Designing a minibinder for a Knr4/Smi1-like protein

A tryptophan at the head of a loop rich in glycine and aspartate is the most distinctive residue of this site on the target, a Knr4/Smi1-like domain-containing protein from Actinomycetes. All structures and binding effects here are model predictions, and experiments might show otherwise.

Target sequence: MTTPSTMTVVEWRAFLTDYNARHINSDEVREAIEEGRQVISEERLEAGWAGAEPASEEAIVAAEERLGVRLPPSYRNFLRVSDGWQDIGFVDLFQVGDIGWFADLCADLMEAWSEPEVFGEHFPMLKRSLLIGDDDGGSGCYWLLHADSMGENGEWTAYEWWPGDGDDPTLYSDFTAMAREAVRSQGD

Starting binder: SRRERYRPDRRDKQIEFLRKLMDWAAERGDEFGDFIVEVQLEILLRNGFTEEEIQRFREEYRRRRR

Modelled complex:
Amino acid sequence: MTTPSTMTVVEWRAFLTDYNARHINSDEVREAIEEGRQVISEERLEAGWAGAEPASEEAIVAAEERLGVRLPPSYRNFLRVSDGWQDIGFVDLFQVGDIGWFADLCADLMEAWSEPEVFGEHFPMLKRSLLIGDDDGGSGCYWLLHADSMGENGEWTAYEWWPGDGDDPTLYSDFTAMAREAVRSQGD
Amino acid sequence: SRRERYRPDRRDKQIEFLRKLMDWAAERGDEFGDFIVEVQLEILLRNGFTEEEIQRFREEYRRRRR
Repeated sequence: MTTPSTMTVVEWRAFLTDYNARHINSDEVREAIEEGRQVISEERLEAGWAGAEPASEEAIVAAEERLGVRLPPSYRNFLRVSDGWQDIGFVDLFQVGDIGWFADLCADLMEAWSEPEVFGEHFPMLKRSLLIGDDDGGSGCYWLLHADSMGENGEWTAYEWWPGDGDDPTLYSDFTAMAREAVRSQGD
Repeated sequence: SRRERYRPDRRDKQIEFLRKLMDWAAERGDEFGDFIVEVQLEILLRNGFTEEEIQRFREEYRRRRR
């Protein structure tokens, strides 16, 4: 049974195709590259697609087995369209083979931010979050999915976190909601 | 839009947080506190602060740490 908020593979393909058409040749991307920030690789610019080939079911299942979870449907459906993405919001989204627990991938930040006096109310969430993308350009932005937040529809809370700001992360009901807001705000 | 990640309000916010960490770390007085300050300094460097600015922050922390 699908939920009202779960974006299907067909809907993801439409959404990403529309976003890509507006974004990949935009003044914003061109100006970033002229400033020396290669936000979309030359290879993907030549292909006309900021994403990648779809992840196979086998690749997704392998990641789920490695991580000990079943990935939330909206993120899983995204992966069936594109195994990662360059330049959405402030991040690049990883290939499914490269996602991992924040505590494993960013152990130094996890250690630093484990102190209750500094990050007390967010530490339990971080311990059970998958890192699915970051800002390889040095801004320190992370996109995360909170595995212990699963509702009846199978979706997890998604969030954007800027660890250097000292503020709470920005929470979204699921990955679709986070991706939609990122695309909407880039159009401003 | 990504040009705006280095906006003045984000920069000021990150400096304010760094200084809260410095005070907390100085009161704590141990290597773990020093580590947290260095992690924040590395984040600031990645967010576009210059190495010169980072060194000035290090000097500020050393004074608090003494």

That tryptophan is Trp162, and the site also takes in a helical patch around the target's Trp113. The binder approaches with an N-terminal loop and its first two helices. Mutations always belong to the binder, and the residues they touch belong to the target. Each design is made from and compared with the reference, the best design so far, which at first is the starting binder.

What does F35Y/R46M do in helix 2? Predicted affinity falls. Phe35 rests against Asp108, Glu111 and Ala112, whereas the tyrosine only grazes Asp108. Met46 trades Gly138 for Gly137, and the binder's Ile43 loses Trp113. A looser fit along helix 2 may explain the drop, though neither mutation is tested alone.

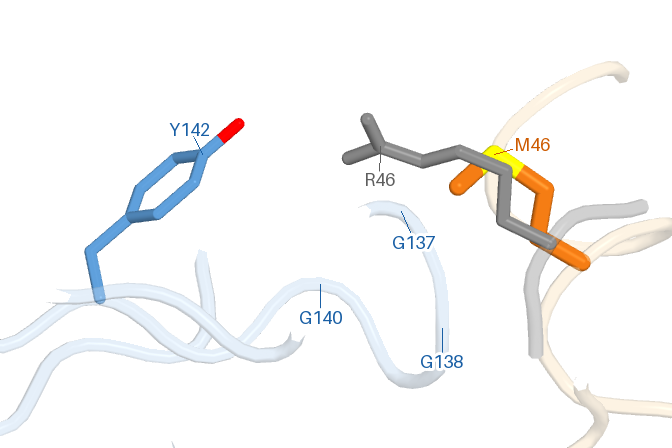
R46M beside the target's Gly137, Gly138 and Gly140, with the old side chain gray, the new one orange and target residues blue. In every panel, a dashed line is a polar contact in that particular model; the text goes by what most predictions agree on, which may be fewer bonds.

How does R3G/R5Y/F17Y fare, spanning the loop and helix 1? It ranks worse. Gly3 gives up the arginine's salt bridges to Glu31 and Glu35, while Tyr5 exchanges contact with Phe90 for a hydrogen bond to Asp87. Tyr17 keeps Phe119, Asp165 and Gly166 but loses Val118. Its hydroxyl may suit this partly nonpolar spot poorly, but the binder also shifts on the target, which blurs the cause.

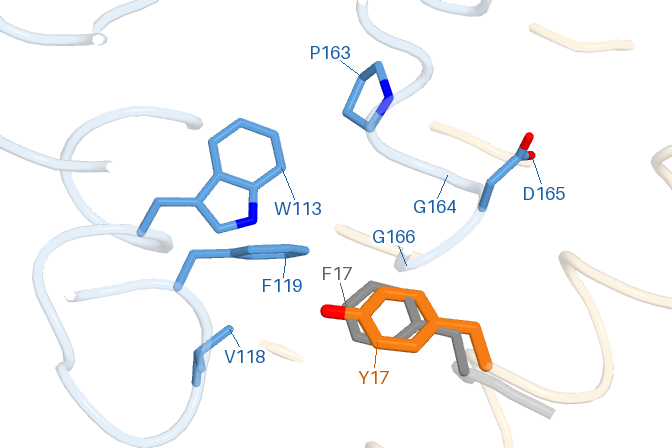
F17Y among the target's Trp113, Val118, Phe119 and Gly166.

What happens with R2Y/R10Q/I36L? The design comes out far behind in the prediction. No reliable placement emerges, so only the old contacts can be read. In the loop, Arg2 pairs with Asp87. On helix 1, Arg10 lies against Trp162 and pairs with Asp165, and on helix 2, Ile36 meets Ala112. Three separate regions change at once, and the loss cannot be assigned to any one.

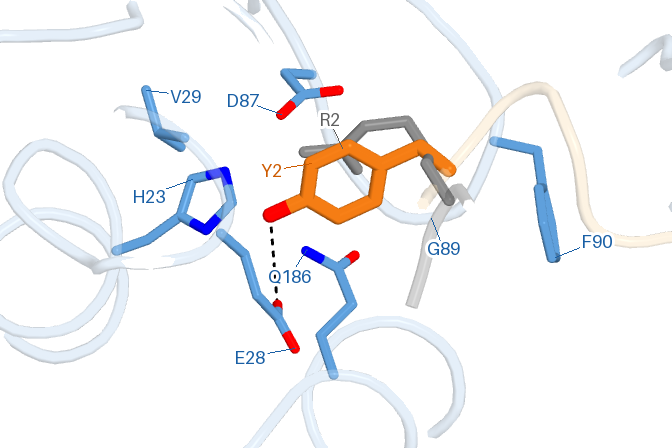
R2Y near the target's Glu28, Asp87, Gly89 and Phe90.

What is the effect of Y6K/K13R? Predicted affinity falls sharply, and the binder's position becomes uncertain. Tyr6, in the loop, only brushes Gly138 and Ser139. Lys13, on helix 1, forms a salt bridge with Asp167 that arginine could in principle keep. Replacing the aromatic ring is the larger chemical change, but its faint contacts do not explain such a loss.

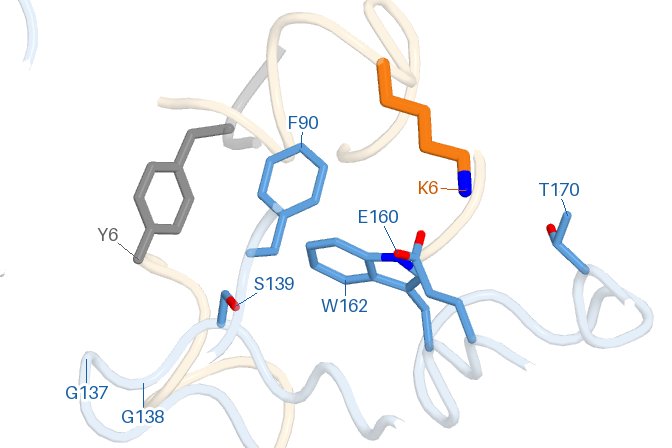
Y6K laid onto the earlier design's pose, near the target's Gly138, Ser139 and Trp162.

Where does F17S/F35L/R46S rank, with changes on both helices? Far worse than the reference, and without a dependable model of the complex. Phe17 lies across Val118, Phe119, Asp165 and Gly166, a surface that serine is too small to cover. The design also removes the ring of Phe35 from Ala112 and shortens the side chain facing Gly138. Losing both aromatic rings is a plausible cause.

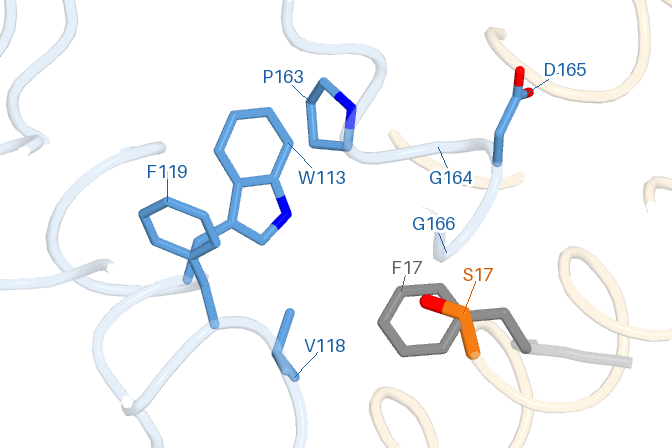
F17S with the target's Val118, Phe119, Asp165 and Gly166.

What follows from R3K/K20R/R46G? Predicted affinity rises, and these mutations are carried into a new reference. In the loop, Lys3 loses the salt bridges to Glu31 and Glu35 and just reaches Glu28. On helix 1, Arg20 brushes Gly166, where lysine had no lasting partner, and on helix 2, Gly46 lets go of Gly138. These contacts hardly explain the gain. However, the binder's Phe17 now also meets Trp113 and Gly164, suggesting that helix 1 sits more snugly.

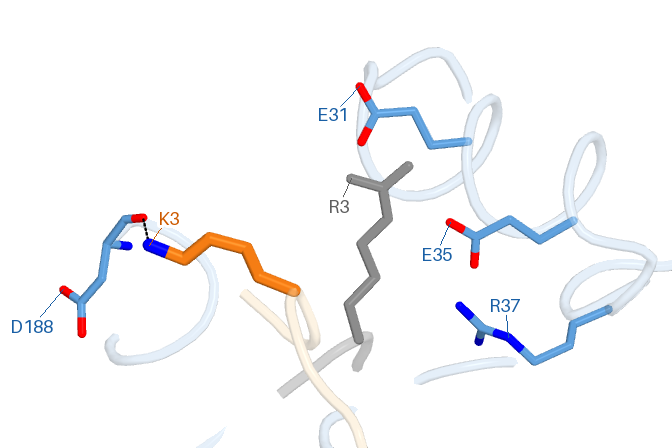
R3K near the target's Glu31, Glu35 and Arg37.

How does R5L/F17H/L21P compare? It ranks far worse, with no trustworthy binding position. Arg5 has only a slight contact with Phe90 to lose. Phe17, however, spans Trp113, Val118, Phe119 and Gly164 to Gly166, and Leu21 adds to the cover on Val118. Histidine is more polar than phenylalanine, and proline lacks the backbone NH that a helix needs, so the two helix 1 mutations are the likelier causes.

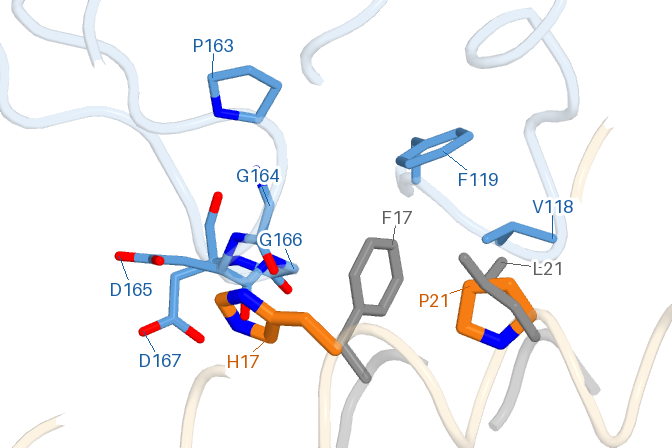
F17H/L21P laid onto the earlier design's pose, beside the target's Val118, Phe119 and Gly166.

What does R2F/R5L do in the loop? Predicted affinity is about unchanged, and the reference stays. Phe2 gives up a salt bridge with Asp87 and a hydrogen bond to the Gly89 backbone, settling against the target's Arg37. Leu5 moves from the edge of Phe90 to Trp162. The loop seems able to trade polar contacts for nonpolar ones. Since R5L is tolerated here, the previous loss points more firmly to helix 1.

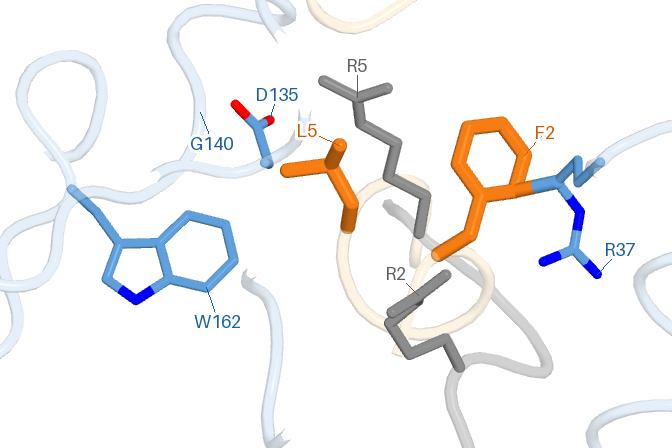
R2F/R5L near the target's Arg37 and Trp162, with the old binder laid onto the new pose.

What comes of R10H/Q14N/L21V, all on helix 1? It finishes roughly level in the prediction and is not kept. His10 stays against Trp162 and replaces the salt bridge to Asp165 with a hydrogen bond. Asn14 keeps a hydrogen bond to Asp165 and adds one to the Gly164 backbone. The shorter Val21 scarcely reaches Val118, and the binder's Phe17 and Gln40 lose contact and a hydrogen bond, respectively, with Gly164. Gains and losses may cancel.

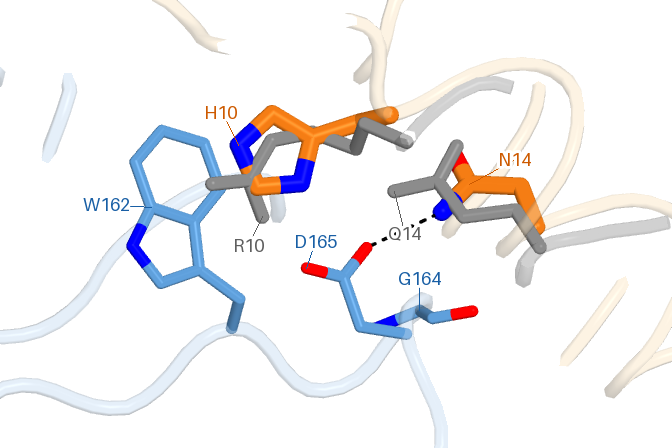
R10H and Q14N facing the target's Trp162, Gly164 and Asp165.

How does R7Y/Q40M turn out? It ranks better and becomes the reference. Arg7, in the loop, has no regular partner, but Tyr7 sets its ring against Trp162 and hydrogen-bonds to Asp135. On helix 2, Met40 gives up the glutamine's hydrogen bond to Gly164 while staying against that residue and reaching Trp113. Each new side chain meets a tryptophan, whose broad face suits aromatic and flexible nonpolar partners. Either or both may account for the gain.

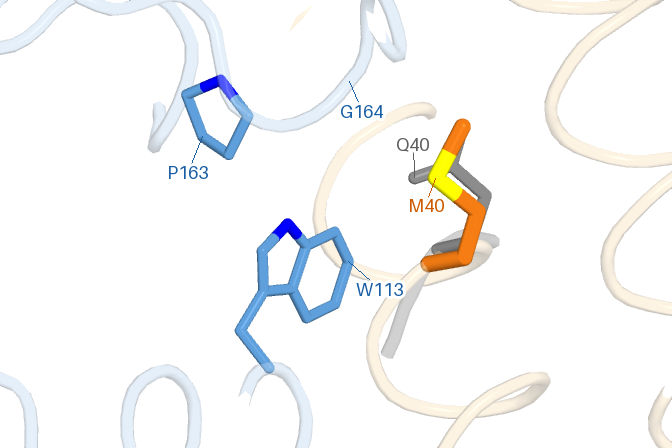
Q40M beside the target's Trp113, Pro163 and Gly164.

What is the result of R2K/Y7R/F35M? Predicted affinity falls. Lys2 keeps the salt bridge to Asp92 that Arg2 makes in this reference and adds one to Asp136. Returning to Arg7 forfeits both Trp162 and Asp135, while Met35 loses Glu111 and only skims Ala112. The extra charge pairing apparently cannot make up for the missing rings.

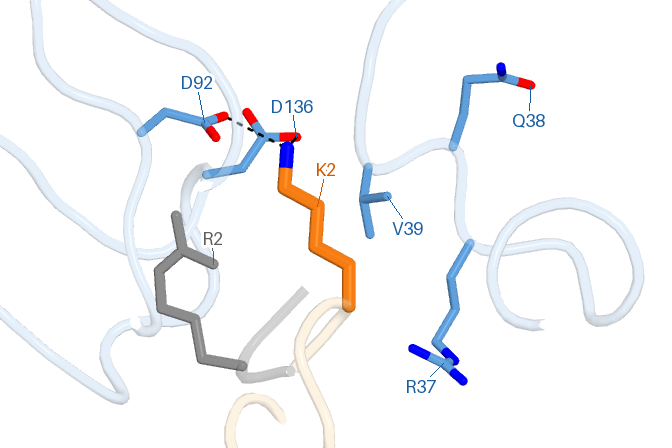
R2K near the target's Arg37, Asp92 and Asp136, with the old binder laid onto the new pose.

Where does R2K/E4S/K13R land? It ranks about the same, so the reference holds. This time Lys2 finds no stable partner, and Ser4 brushes the target's Arg37 just as glutamate does. Arg13 preserves the salt bridge to Asp167. The loop's charge pairs seem dispensable, and the tolerance of K13R here suggests that Y6K caused the earlier loss when the two came together.

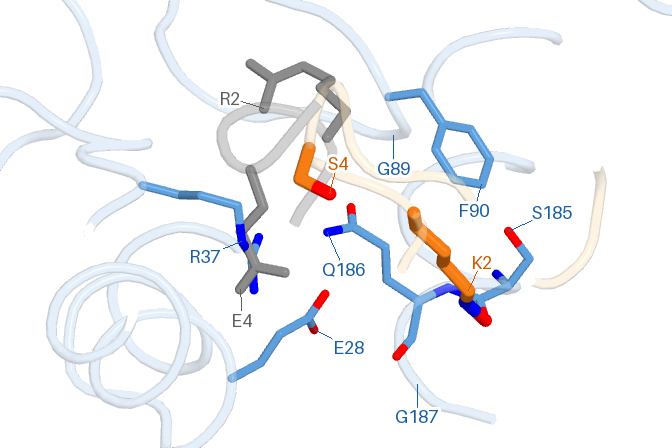
R2K/E4S near the target's Glu28, Arg37 and Phe90, with the old binder laid onto the new pose.

What does E4D/M40K/I43Q bring? A large fall in predicted affinity, and no settled placement. The loop mutation is conservative, at a position that hardly meets the target's Arg37. On helix 2, Met40 and Ile43 both lie against Trp113, with Gly164 and Pro163 alongside. Putting a charge and a polar amide together on this nonpolar patch probably carries a cost for shedding water that nothing repays.

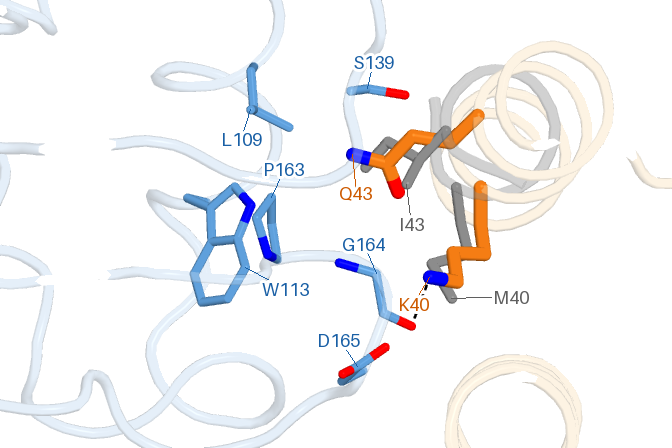
M40K and I43Q around the target's Trp113, Pro163 and Gly164.

How does the loop pair E4R/Y7N do? It comes out behind in the prediction. Arg4 makes only glancing contact with the target's Arg37 and Asp135. Asn7 still touches Trp162 and reaches Phe90, but the hydrogen bond to Asp135 is gone, and the binder's Phe35 and Val39 slip from Glu111 and Leu109. As with the return to arginine, the result suggests that tyrosine's combination of ring and hydroxyl suits position 7.

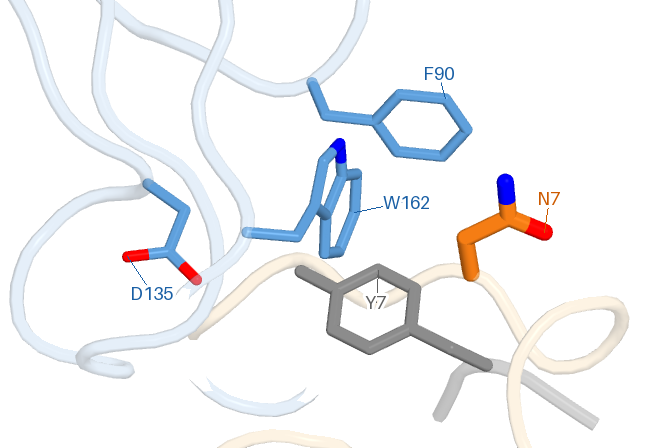
Y7N among the target's Phe90, Asp135 and Trp162.

What happens on the two helices with K13Y/I36D/I43M? The design ranks far worse, and its binding position cannot be trusted. Tyrosine cannot reproduce the salt bridge from Lys13 to Asp167. Aspartate brings a negative charge to the place where Ile36 meets Ala112 and Phe119, on an already acidic target. Met43 remains nonpolar but changes the shape facing Trp113 and Pro163. I36D looks the harshest, though it is not isolated.

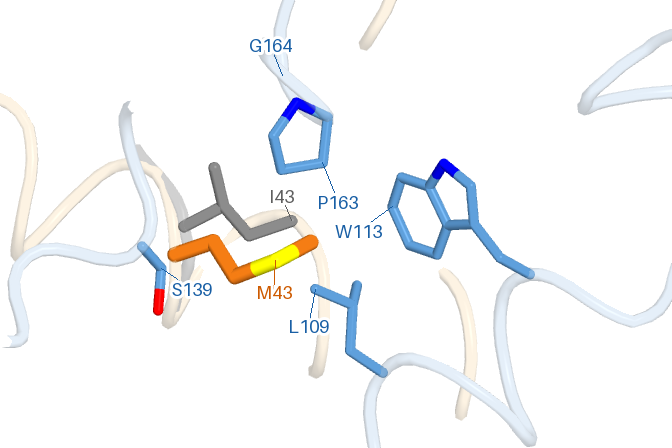
I43M laid onto the earlier design's pose, near the target's Trp113, Ser139 and Pro163.

What does R10H/Q14N/R65K do? Predicted affinity rises, and all three mutations are kept. His10 lies against Trp162 and hydrogen-bonds to Asp165, and Asn14 bonds to both Asp165 and the Gly164 backbone. The binder's loop also gains backbone hydrogen bonds with the target's Gly36 and Gln38. Position 65, on helix 3, has no lasting contact before or after, so the helix 1 pair is the likelier source. That pair made no net difference alongside L21V, which hints that Leu21 matters, although the reference has changed too.

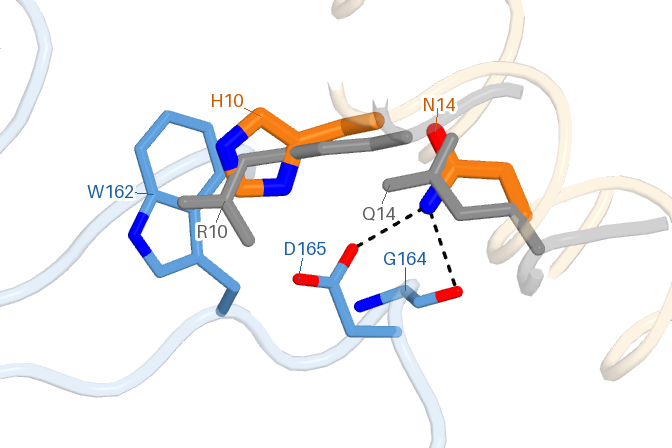
R10H and Q14N against the target's Trp162, Gly164 and Asp165.

This last design is the best overall. It carries R3K/R7Y/R10H/Q14N/K20R/Q40M/R46G/R65K, ranks far better than the starting binder and has a confidently predicted interface.

Final binder: SRKERYYPDHRDKNIEFLRRLMDWAAERGDEFGDFIVEVMLEILLGNGFTEEEIQRFREEYRRRKR

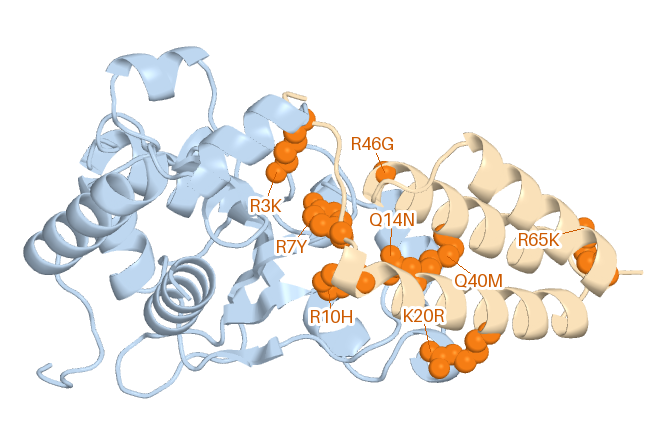
The final complex, with the target pale blue, the binder pale orange and the side chains that differ from the start as orange spheres.

The predictions favor a binder that covers both of the target's tryptophans. Around Trp113, Ala112, Val118 and Phe119, they favor nonpolar side chains: the binder's Phe17 at the center, supported by Leu21, Phe35, Ile36, Met40 and Ile43. Around Trp162, they favor rings that can also form hydrogen bonds, with Tyr7 reaching Asp135 and His10 reaching Asp165. A short amide at binder position 14 suits the Gly164 backbone, and lysine or arginine at position 13 suits Asp167.

Binder positions 2 to 5 appear more forgiving, and position 46 needs no side chain. The predictions argue against replacing the binder's Phe17, Phe35 or Tyr7, placing charge on the nonpolar face of helix 2, or putting proline in helix 1, and they advise caution with its Tyr6. Because every design changes several residues, these preferences are inferences from combinations.